Interviewer: What surface does the binder cover on this actinomycete cupin domain-containing protein?

Designer: A patch of strands, loops and helix, mixing charged side chains with exposed proline and tyrosine. All structures and binding changes here are computed, not measured.

Interviewer: The target is: MHIVEDSDTFTADSLADYRERLRTPGLSLGTYSIPAGAVDPQQPHTEDEVYICLRGRATLRGADADLPILPGTVAFVAAGEEHRFVDVEEDLVVVVAFGPAEYTNAGLAEGARS

The starting antibody Fv is: VH: EVQLQESGPSLVKPSQTLSLTCSVTGDSVASGAWSWIRKFPGNKLEYMGYIFTDGYSVYHPSLKSRISITRDTSKNQYYLQLNSVTTEDTATYYCASGKLEVWGAGTTVTVSS VL: DIVLTQSPATLSVTPGDSVSLSCRASQSIIIVLHWYQQKSHESPRLLIKYAEFLESGIPSRFSGSGSGTDFTLSINSVETEDFGMYFCQQYRNFPYTFGGGTKLEIK

Modelled complex:
């Protein structure tokens, strides 16, 4: 067992920035930083994901709902579900966990291996 | 089959606004993300930005002050507007699906006096 | 911004040769690298998604490999229709970026 270092570090400059911190076959984890007022360019992922807000204030917009995001909020997003952060009012730091590891299912969606 | 086609002027004067239209067939412009890409002389490609399913647009930071990407769902079209162009904006402009699986044929725009 | 560096800039080969094209990222993009072909007077054509997944309709002589920062496009037994430009593109971090391209040309 070990500590996942720098998992709470704000790494963005003017754009949203994602840094992967841990990768195993069963899960991956990273830190997503979004400056206040910045646009979140993310698109749907091939794996289920959990967001854990460490700092900041924003809204997580899905197809059918907007969820408030504050420090301590934990949000689940299913694989393929459309979502992104909007109305980022304060610099946002979110831990993102994927199960299985991010992009494990990319081949299932994209067809045969080359 | 999804098809994309660019249309607009081939010549634009410096300081003017470049306006391009992408016509989409075989899919709804409201049901996916749609992109603009350009290729400069010398084969350099630049991802300019895209419009998301809710009409929200995302732009390359270097273009943010002068670019606009919009859509008209009733016409099944989306648009590029680039203000205050210079000769450095001379390029072939492509519209494409959000993950760049399908590209338009491209339209060459020259910015010249 | 993530910089993608493609090498070589030009690769001159005879049809039937097998070749490898390199793309290196300035930071890890995991496997989120796509390969495109662009022939003269054509729009780009997607060949490979996520480093290794062949797009439908692309001949099996094309293959991709790599993860992290180092990626390779391989063409087993180059055919005359394969000559043209090849671009890698990362879709991991916005702004999404392209490599400078490799020109595959007849020797």
């Amino acid at each position: 067992m070990h500590i996942v270092e720098d998992s709470d570090t704000f790494t963005a400059d003017s754009l949203a920035d994602y840094r992967e911190r841990l990768r195993t076959p069963g899960l991956s984890l990273g830190t997503y930083s979004i400056p206040a007022g910045a646009v979140d360019p993310q698109q749907p992922h091939t794996e289920d994901e959990v967001y854990i807000c460490l700092r900041g204030r924003a809204t997580l917009r899905g197809a059918d709902a907007d969820l408030p995001i504050l420090p301590g909020t934990v949000a689940f997003v299913a694989a393929g579900e459309e979502h992104r952060f909007v109305d980022v009012e304060e610099d946002l730091v979110v831990v993102v966990a994927f199960g299985p590891a991010e992009y494990t299912n990319a081949g299932l969606a994209e067809g045969a291996r080359s | 089959e999804v098809q994309l086609q660019e249309s607009g002027p081939s010549l634009v004067k410096p300081s003017q606004t470049l306006s391009l239209t992408c016509s989409v067939t075989g899919d709804s412009v409201a049901s996916g993300a749609w992109s603009w890409i350009r290729k400069f002389p010398g084969n350099k490609l630049e991802y300019m930005g895209y419009i998301f399913t809710d009409g929200y647009s995302v732009y390359h930071p270097s273009l943010k002050s002068r670019i606009s990407i919009t859509r008209d769902t009733s016409k099944n079209q989306y648009y590029l507007q680039l203000n205050s162009v210079t000769t450095e904006d001379t390029a072939t402009y492509y519209c494409a699906s959000g993950k760049l699986e399908v590209w338009g044929a491209g339209t060459t725009v020259t910015v010249s006096s | 911004d993530i910089v993608l560096t493609q090498s070589p800039a030009t690769l001159s080969v005879t049809p039937g040769d097998s070749v490898s094209l390199s793309c290196r990222a300035s930071q890890s993009i995991i496997i989120v690298l796509h390969w495109y072909q662009q022939k003269s007077h054509e729009s780009p054509r997607l060949l490979i998604k996520y480093a290794e997944f062949l797009e439908s309709g692309i001949p099996s002589r094309f293959s991709g490999s790599g993860s992290g920062t180092d990626f390779t496009l391989s063409i087993n037994s180059v055919e005359t229709e394969d000559f043209g430009m090849y671009f890698c593109q990362q879709y991991r971090n916005f702004p999404y970026t392209f490599g400078g391209g490799t020109k595959l040309e007849i020797k």

Designer: Numbering runs sequentially along each chain. Antibody residues are marked heavy or light; all others are the target's. Each round mutates the incumbent, the best design so far.

Interviewer: Light R92 touches Y18, salt-bridges E102 and hydrogen-bonds to Y103. What's R92K likely to do to binding?

Designer: Likely nothing. Lysine keeps only contact with Y103, so arginine's other interactions seem dispensable.

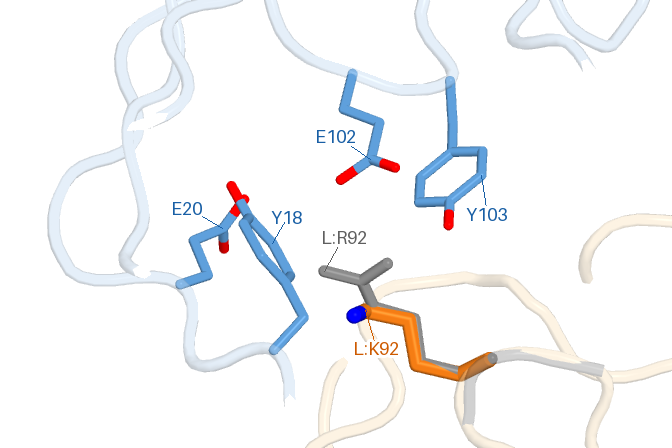
Light R92K near Y18, E102 and Y103, with the old side chain gray, the new orange and target residues blue. Each close-up shows one of several predicted models, with close polar atoms joined by dashes; only those that persist from model to model count as bonds in the text.

Interviewer: Light Q27 grazes R19, and light V32 rests against Y103. Is Q27N/V32Y worth it?

Designer: Probably not; binding is predicted to fall sharply. No reliable pose emerges. Tyrosine may crowd Y103, though neither mutation is isolated.

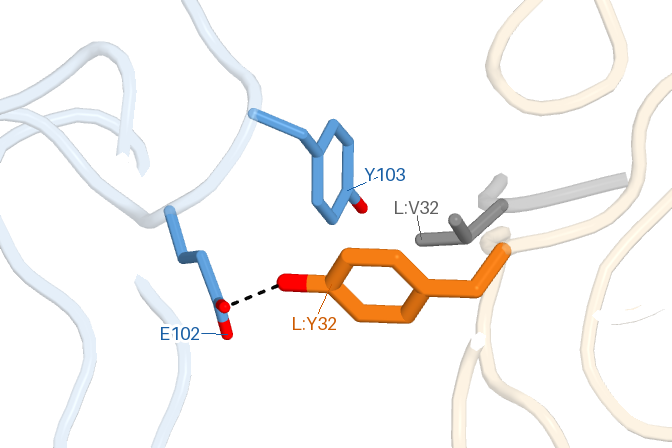
Light V32Y beside E102 and Y103.

Interviewer: Heavy Y50 lies against P41 and hydrogen-bonds to its backbone. Is Y50I an upgrade?

Designer: No, a predicted sideways move. Isoleucine only brushes Q43, but heavy G98 and K99 gain backbone-mediated hydrogen bonds with Q43 and P44, perhaps compensating.

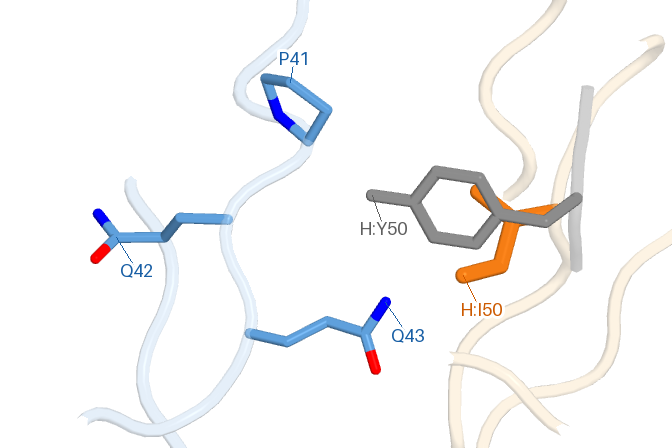
Heavy Y50I beside P41, Q42 and Q43.

Interviewer: Heavy Y50 meets P41, heavy F52 meets R84, and light I31 meets Y103. What should heavy Y50R/F52L with light I31T do?

Designer: Likely diminish binding greatly, leaving no trustworthy pose. Arginine may suit the nonpolar proline ring poorly, but any of the three could be responsible.

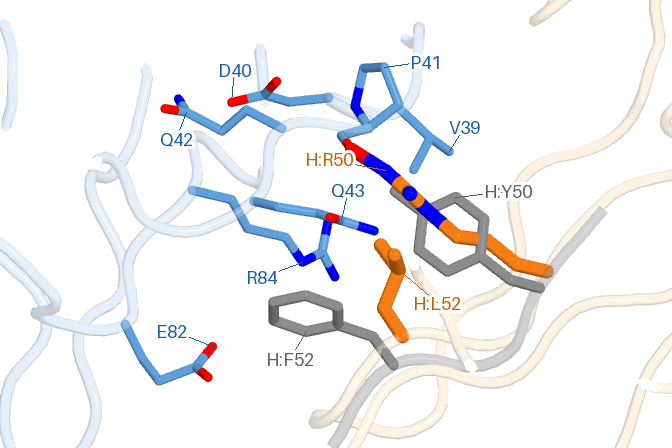
Heavy Y50R/F52L near V39, P41 and R84.

Interviewer: Heavy F52 sits against R84, and heavy V58 against V39 and P41. Is F52E/V58Y worthwhile?

Designer: Probably not; a large loss is predicted, with the pose unresolved. Glutamate could in principle pair with R84, but burying its charge or fitting the bulky tyrosine may cost too much.

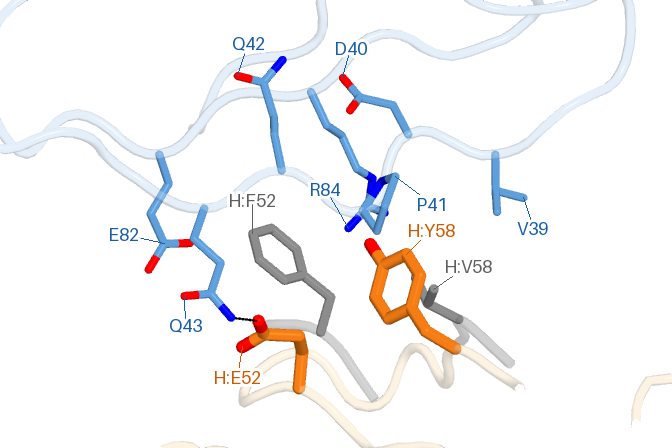
Heavy F52E/V58Y near V39, P41 and R84.

Interviewer: Light I30 contacts E20 and Y103. Does light I30F with heavy F52V, at that R84 contact, beat the incumbent?

Designer: No, they're predicted to tie. Valine still reaches R84, and phenylalanine meets R23 and Y103, while light K49 and Y50 lose packing against E110. Both mutated sites seem to accept other hydrophobic shapes.

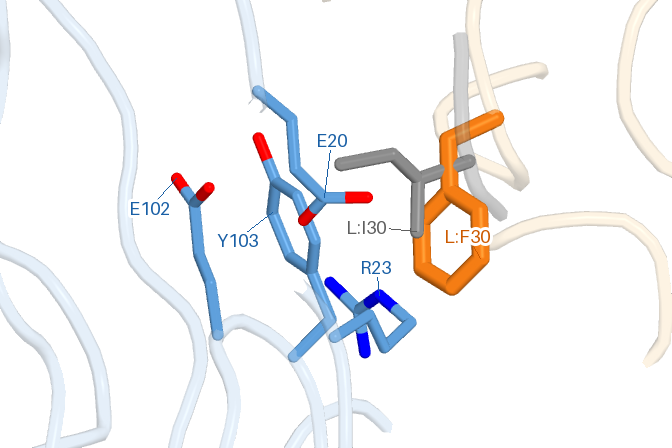
Light I30F among E20, R23 and Y103.

Interviewer: Light Y50 covers Y103, A106 and E110; light F53 covers G107 and R113; light F94 touches P41. What might Y50I/F53R/F94T do?

Designer: Likely weaken binding severely; no dependable pose is found. Removing three aromatic rings together probably strips away too much packing.

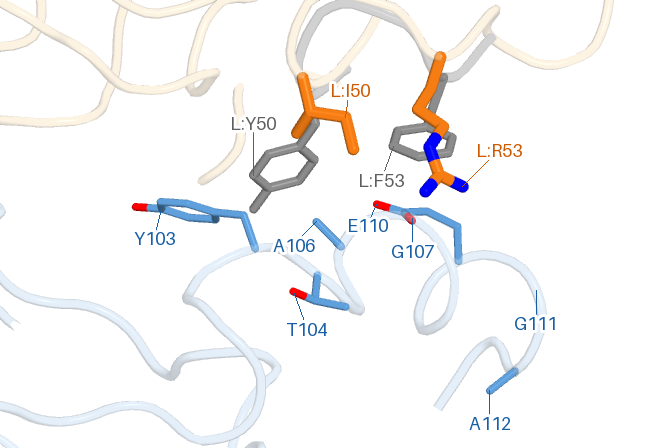
Light Y50I/F53R near Y103, A106, G107 and E110.

Interviewer: Light N93 hydrogen-bonds to D17. Is N93K worth making?

Designer: Probably, yes. A gain in binding is predicted, so it's carried forward. Lysine forms a salt bridge with D17, which plausibly outweighs repulsion from nearby R19. Light F53 also picks up A106.

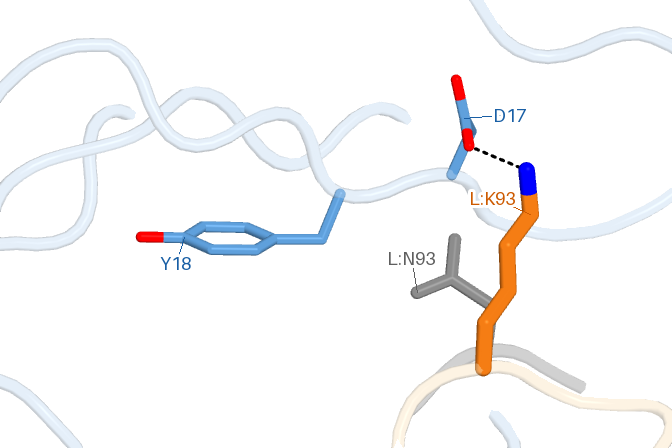
Light N93K beside D17 and Y18.

Interviewer: Heavy Y50 still hydrogen-bonds to the P41 backbone. Is Y50F an upgrade?

Designer: No, it's modelled as level. The ring stays against P41, and light Y96 bonds to that backbone instead. As with isoleucine, the hydroxyl appears replaceable.

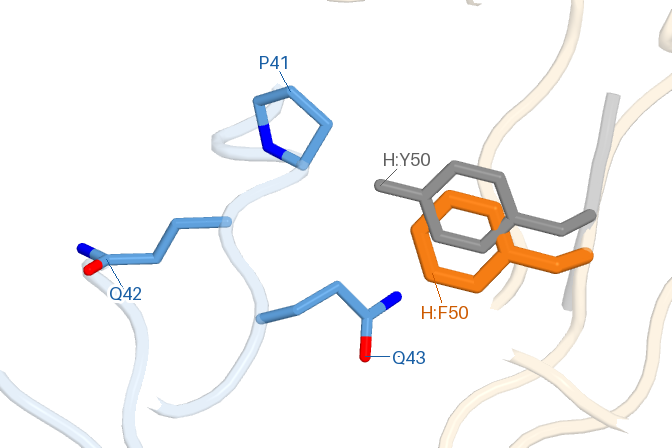
Heavy Y50F beside P41, Q42 and Q43.

Interviewer: Heavy S97 has no lasting contact, light F53 covers A106 and G107, and light R92 meets Y18 and E102. What's expected of heavy S97R with light F53L/R92W?

Designer: Much weaker predicted binding, without a credible pose. Arginine or tryptophan may be too large, or leucine may cover the helix poorly; the effects can't be separated.

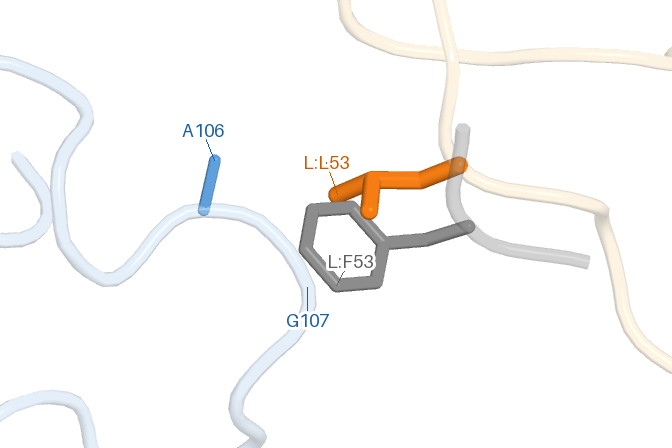
Light F53L beside A106 and G107.

Interviewer: Light V32 leans on Y103. Is V32A worth a try?

Designer: Probably, yes; binding is predicted to improve, and alanine stays. It still touches Y103, so the contacts don't explain the gain. Tight space would fit both this and the earlier pair containing tyrosine.

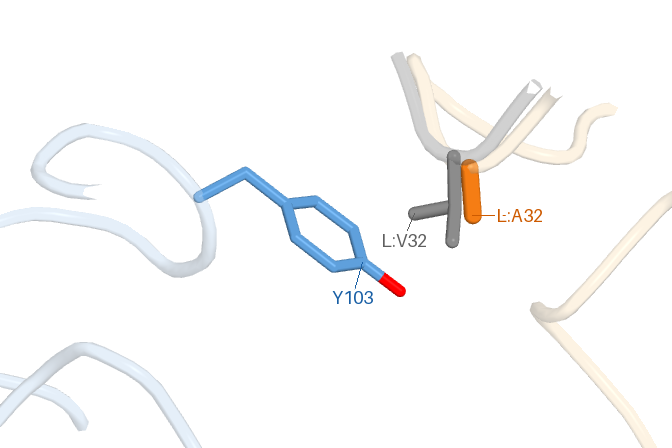
Light V32A beside Y103.

Interviewer: Heavy T53 hydrogen-bonds to E82, and light Y91 to Q43. Is heavy T53G with light Y91D an upgrade?

Designer: Yes, a predicted upgrade, and both are kept. Neither new residue holds a steady contact, but the backbones of heavy G32 and G98 now bond to E82 and Q43 respectively. Smaller residues may let the loops settle closer.

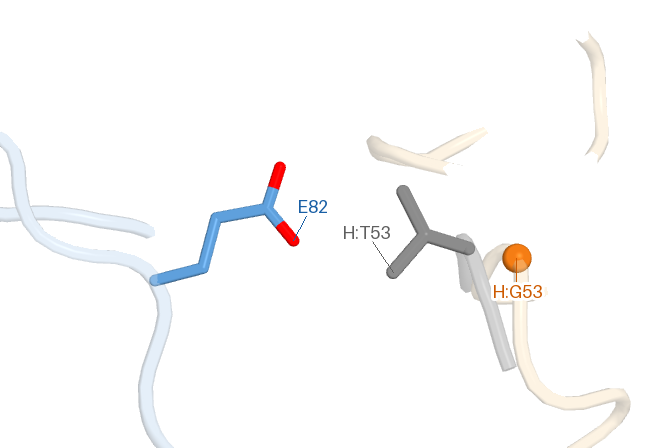
Heavy T53G beside E82.

Interviewer: Given that backbone bond from heavy G98 to Q43, what's G98V likely to do?

Designer: Likely nothing to binding, so glycine remains. Valine packs against Q43 instead. Heavy F52 gains P41 while light Y96 loses its bond there, among other shifts that may cancel out.

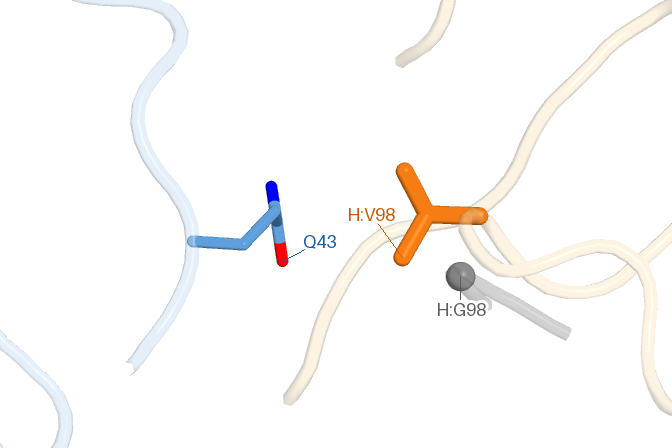
Heavy G98V beside Q43.

Interviewer: Heavy S28 has no stable contact, heavy Y56 lies across V39, R84 and V86, and heavy G98 bonds to Q43. Is S28L/Y56D/G98V worth it?

Designer: Probably, yes. Stronger binding is predicted, and all three join the incumbent. Aspartate still touches V39 and adds a salt bridge to R84, valine meets Q43, and leucine stays out of steady contact. Since G98V alone changes little, the bridge is a plausible cause, though it isn't isolated.

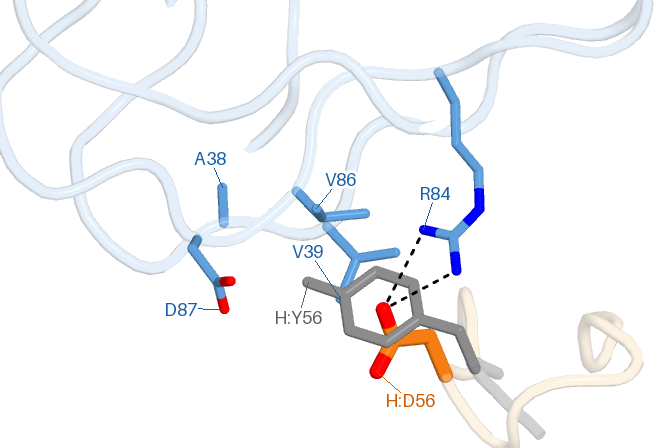
Heavy Y56D near V39, R84 and V86.

Interviewer: Light R92 contacts Y18, E102 and Y103. Does R92Y improve on the incumbent?

Designer: No, another predicted sideways step. Like lysine, tyrosine keeps only Y103, suggesting this position needs no charge. Light F94 also regains contact with P41.

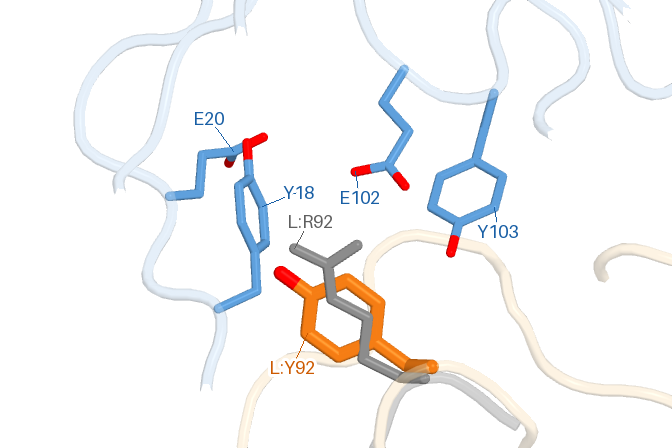
Light R92Y near Y18, E102 and Y103.

Interviewer: Heavy F52 touches V39, P41 and R84, and light Y50 touches Y103 and A106. What should heavy F52Y with light Y50K do?

Designer: Likely diminish binding, so neither is kept. Tyrosine adds hydrogen bonds to Q43 and the D40 to Q42 backbone. Lysine salt-bridges E110 but loses A106, and light R92 loses its bond to Y103. The new polar contacts may not repay the cost of shedding water and losing the light-chain ring.

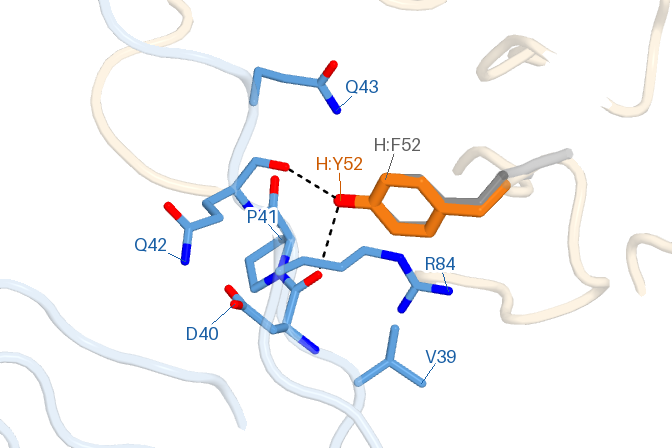
Heavy F52Y near V39, D40, P41, Q42, Q43 and R84.

Interviewer: Which design comes out best overall?

Designer: The one carrying heavy S28L/T53G/Y56D/G98V and light V32A/Y91D/N93K. It has a confident modelled interface and is predicted to bind far better than the start.

Its sequence is: VH: EVQLQESGPSLVKPSQTLSLTCSVTGDLVASGAWSWIRKFPGNKLEYMGYIFGDGDSVYHPSLKSRISITRDTSKNQYYLQLNSVTTEDTATYYCASVKLEVWGAGTTVTVSS VL: DIVLTQSPATLSVTPGDSVSLSCRASQSIIIALHWYQQKSHESPRLLIKYAEFLESGIPSRFSGSGSGTDFTLSINSVETEDFGMYFCQQDRKFPYTFGGGTKLEIK

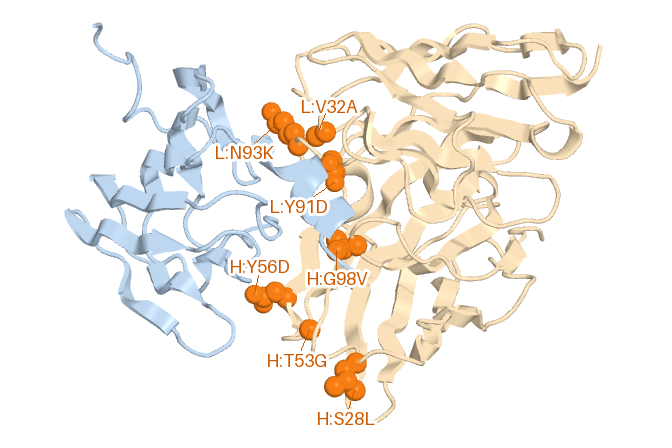
The final complex, with the target pale blue, the binder pale orange and mutated side chains as orange spheres.

Interviewer: So what does this target want from a binder?

Designer: The predictions favor complementary charges: lysine at light 93 for D17, aspartates at heavy 54 and 56 around R84, and light K49 facing E110. They favor hydrophobic cover for V39 and P41 from heavy 50, 52 and 58, and for Y103 from light 30 and 31, with a small residue at light 32. Rings at light 50 and 53 seem to suit the helix around A106. Small residues at heavy 53 and light 91 do well together, while light 92 tolerates lysine or tyrosine.

On evidence from combined mutations only, avoid bulk at light 32 or heavy 58, and avoid trading the rings at heavy 50 and 52 or light 50 and 53 for charges.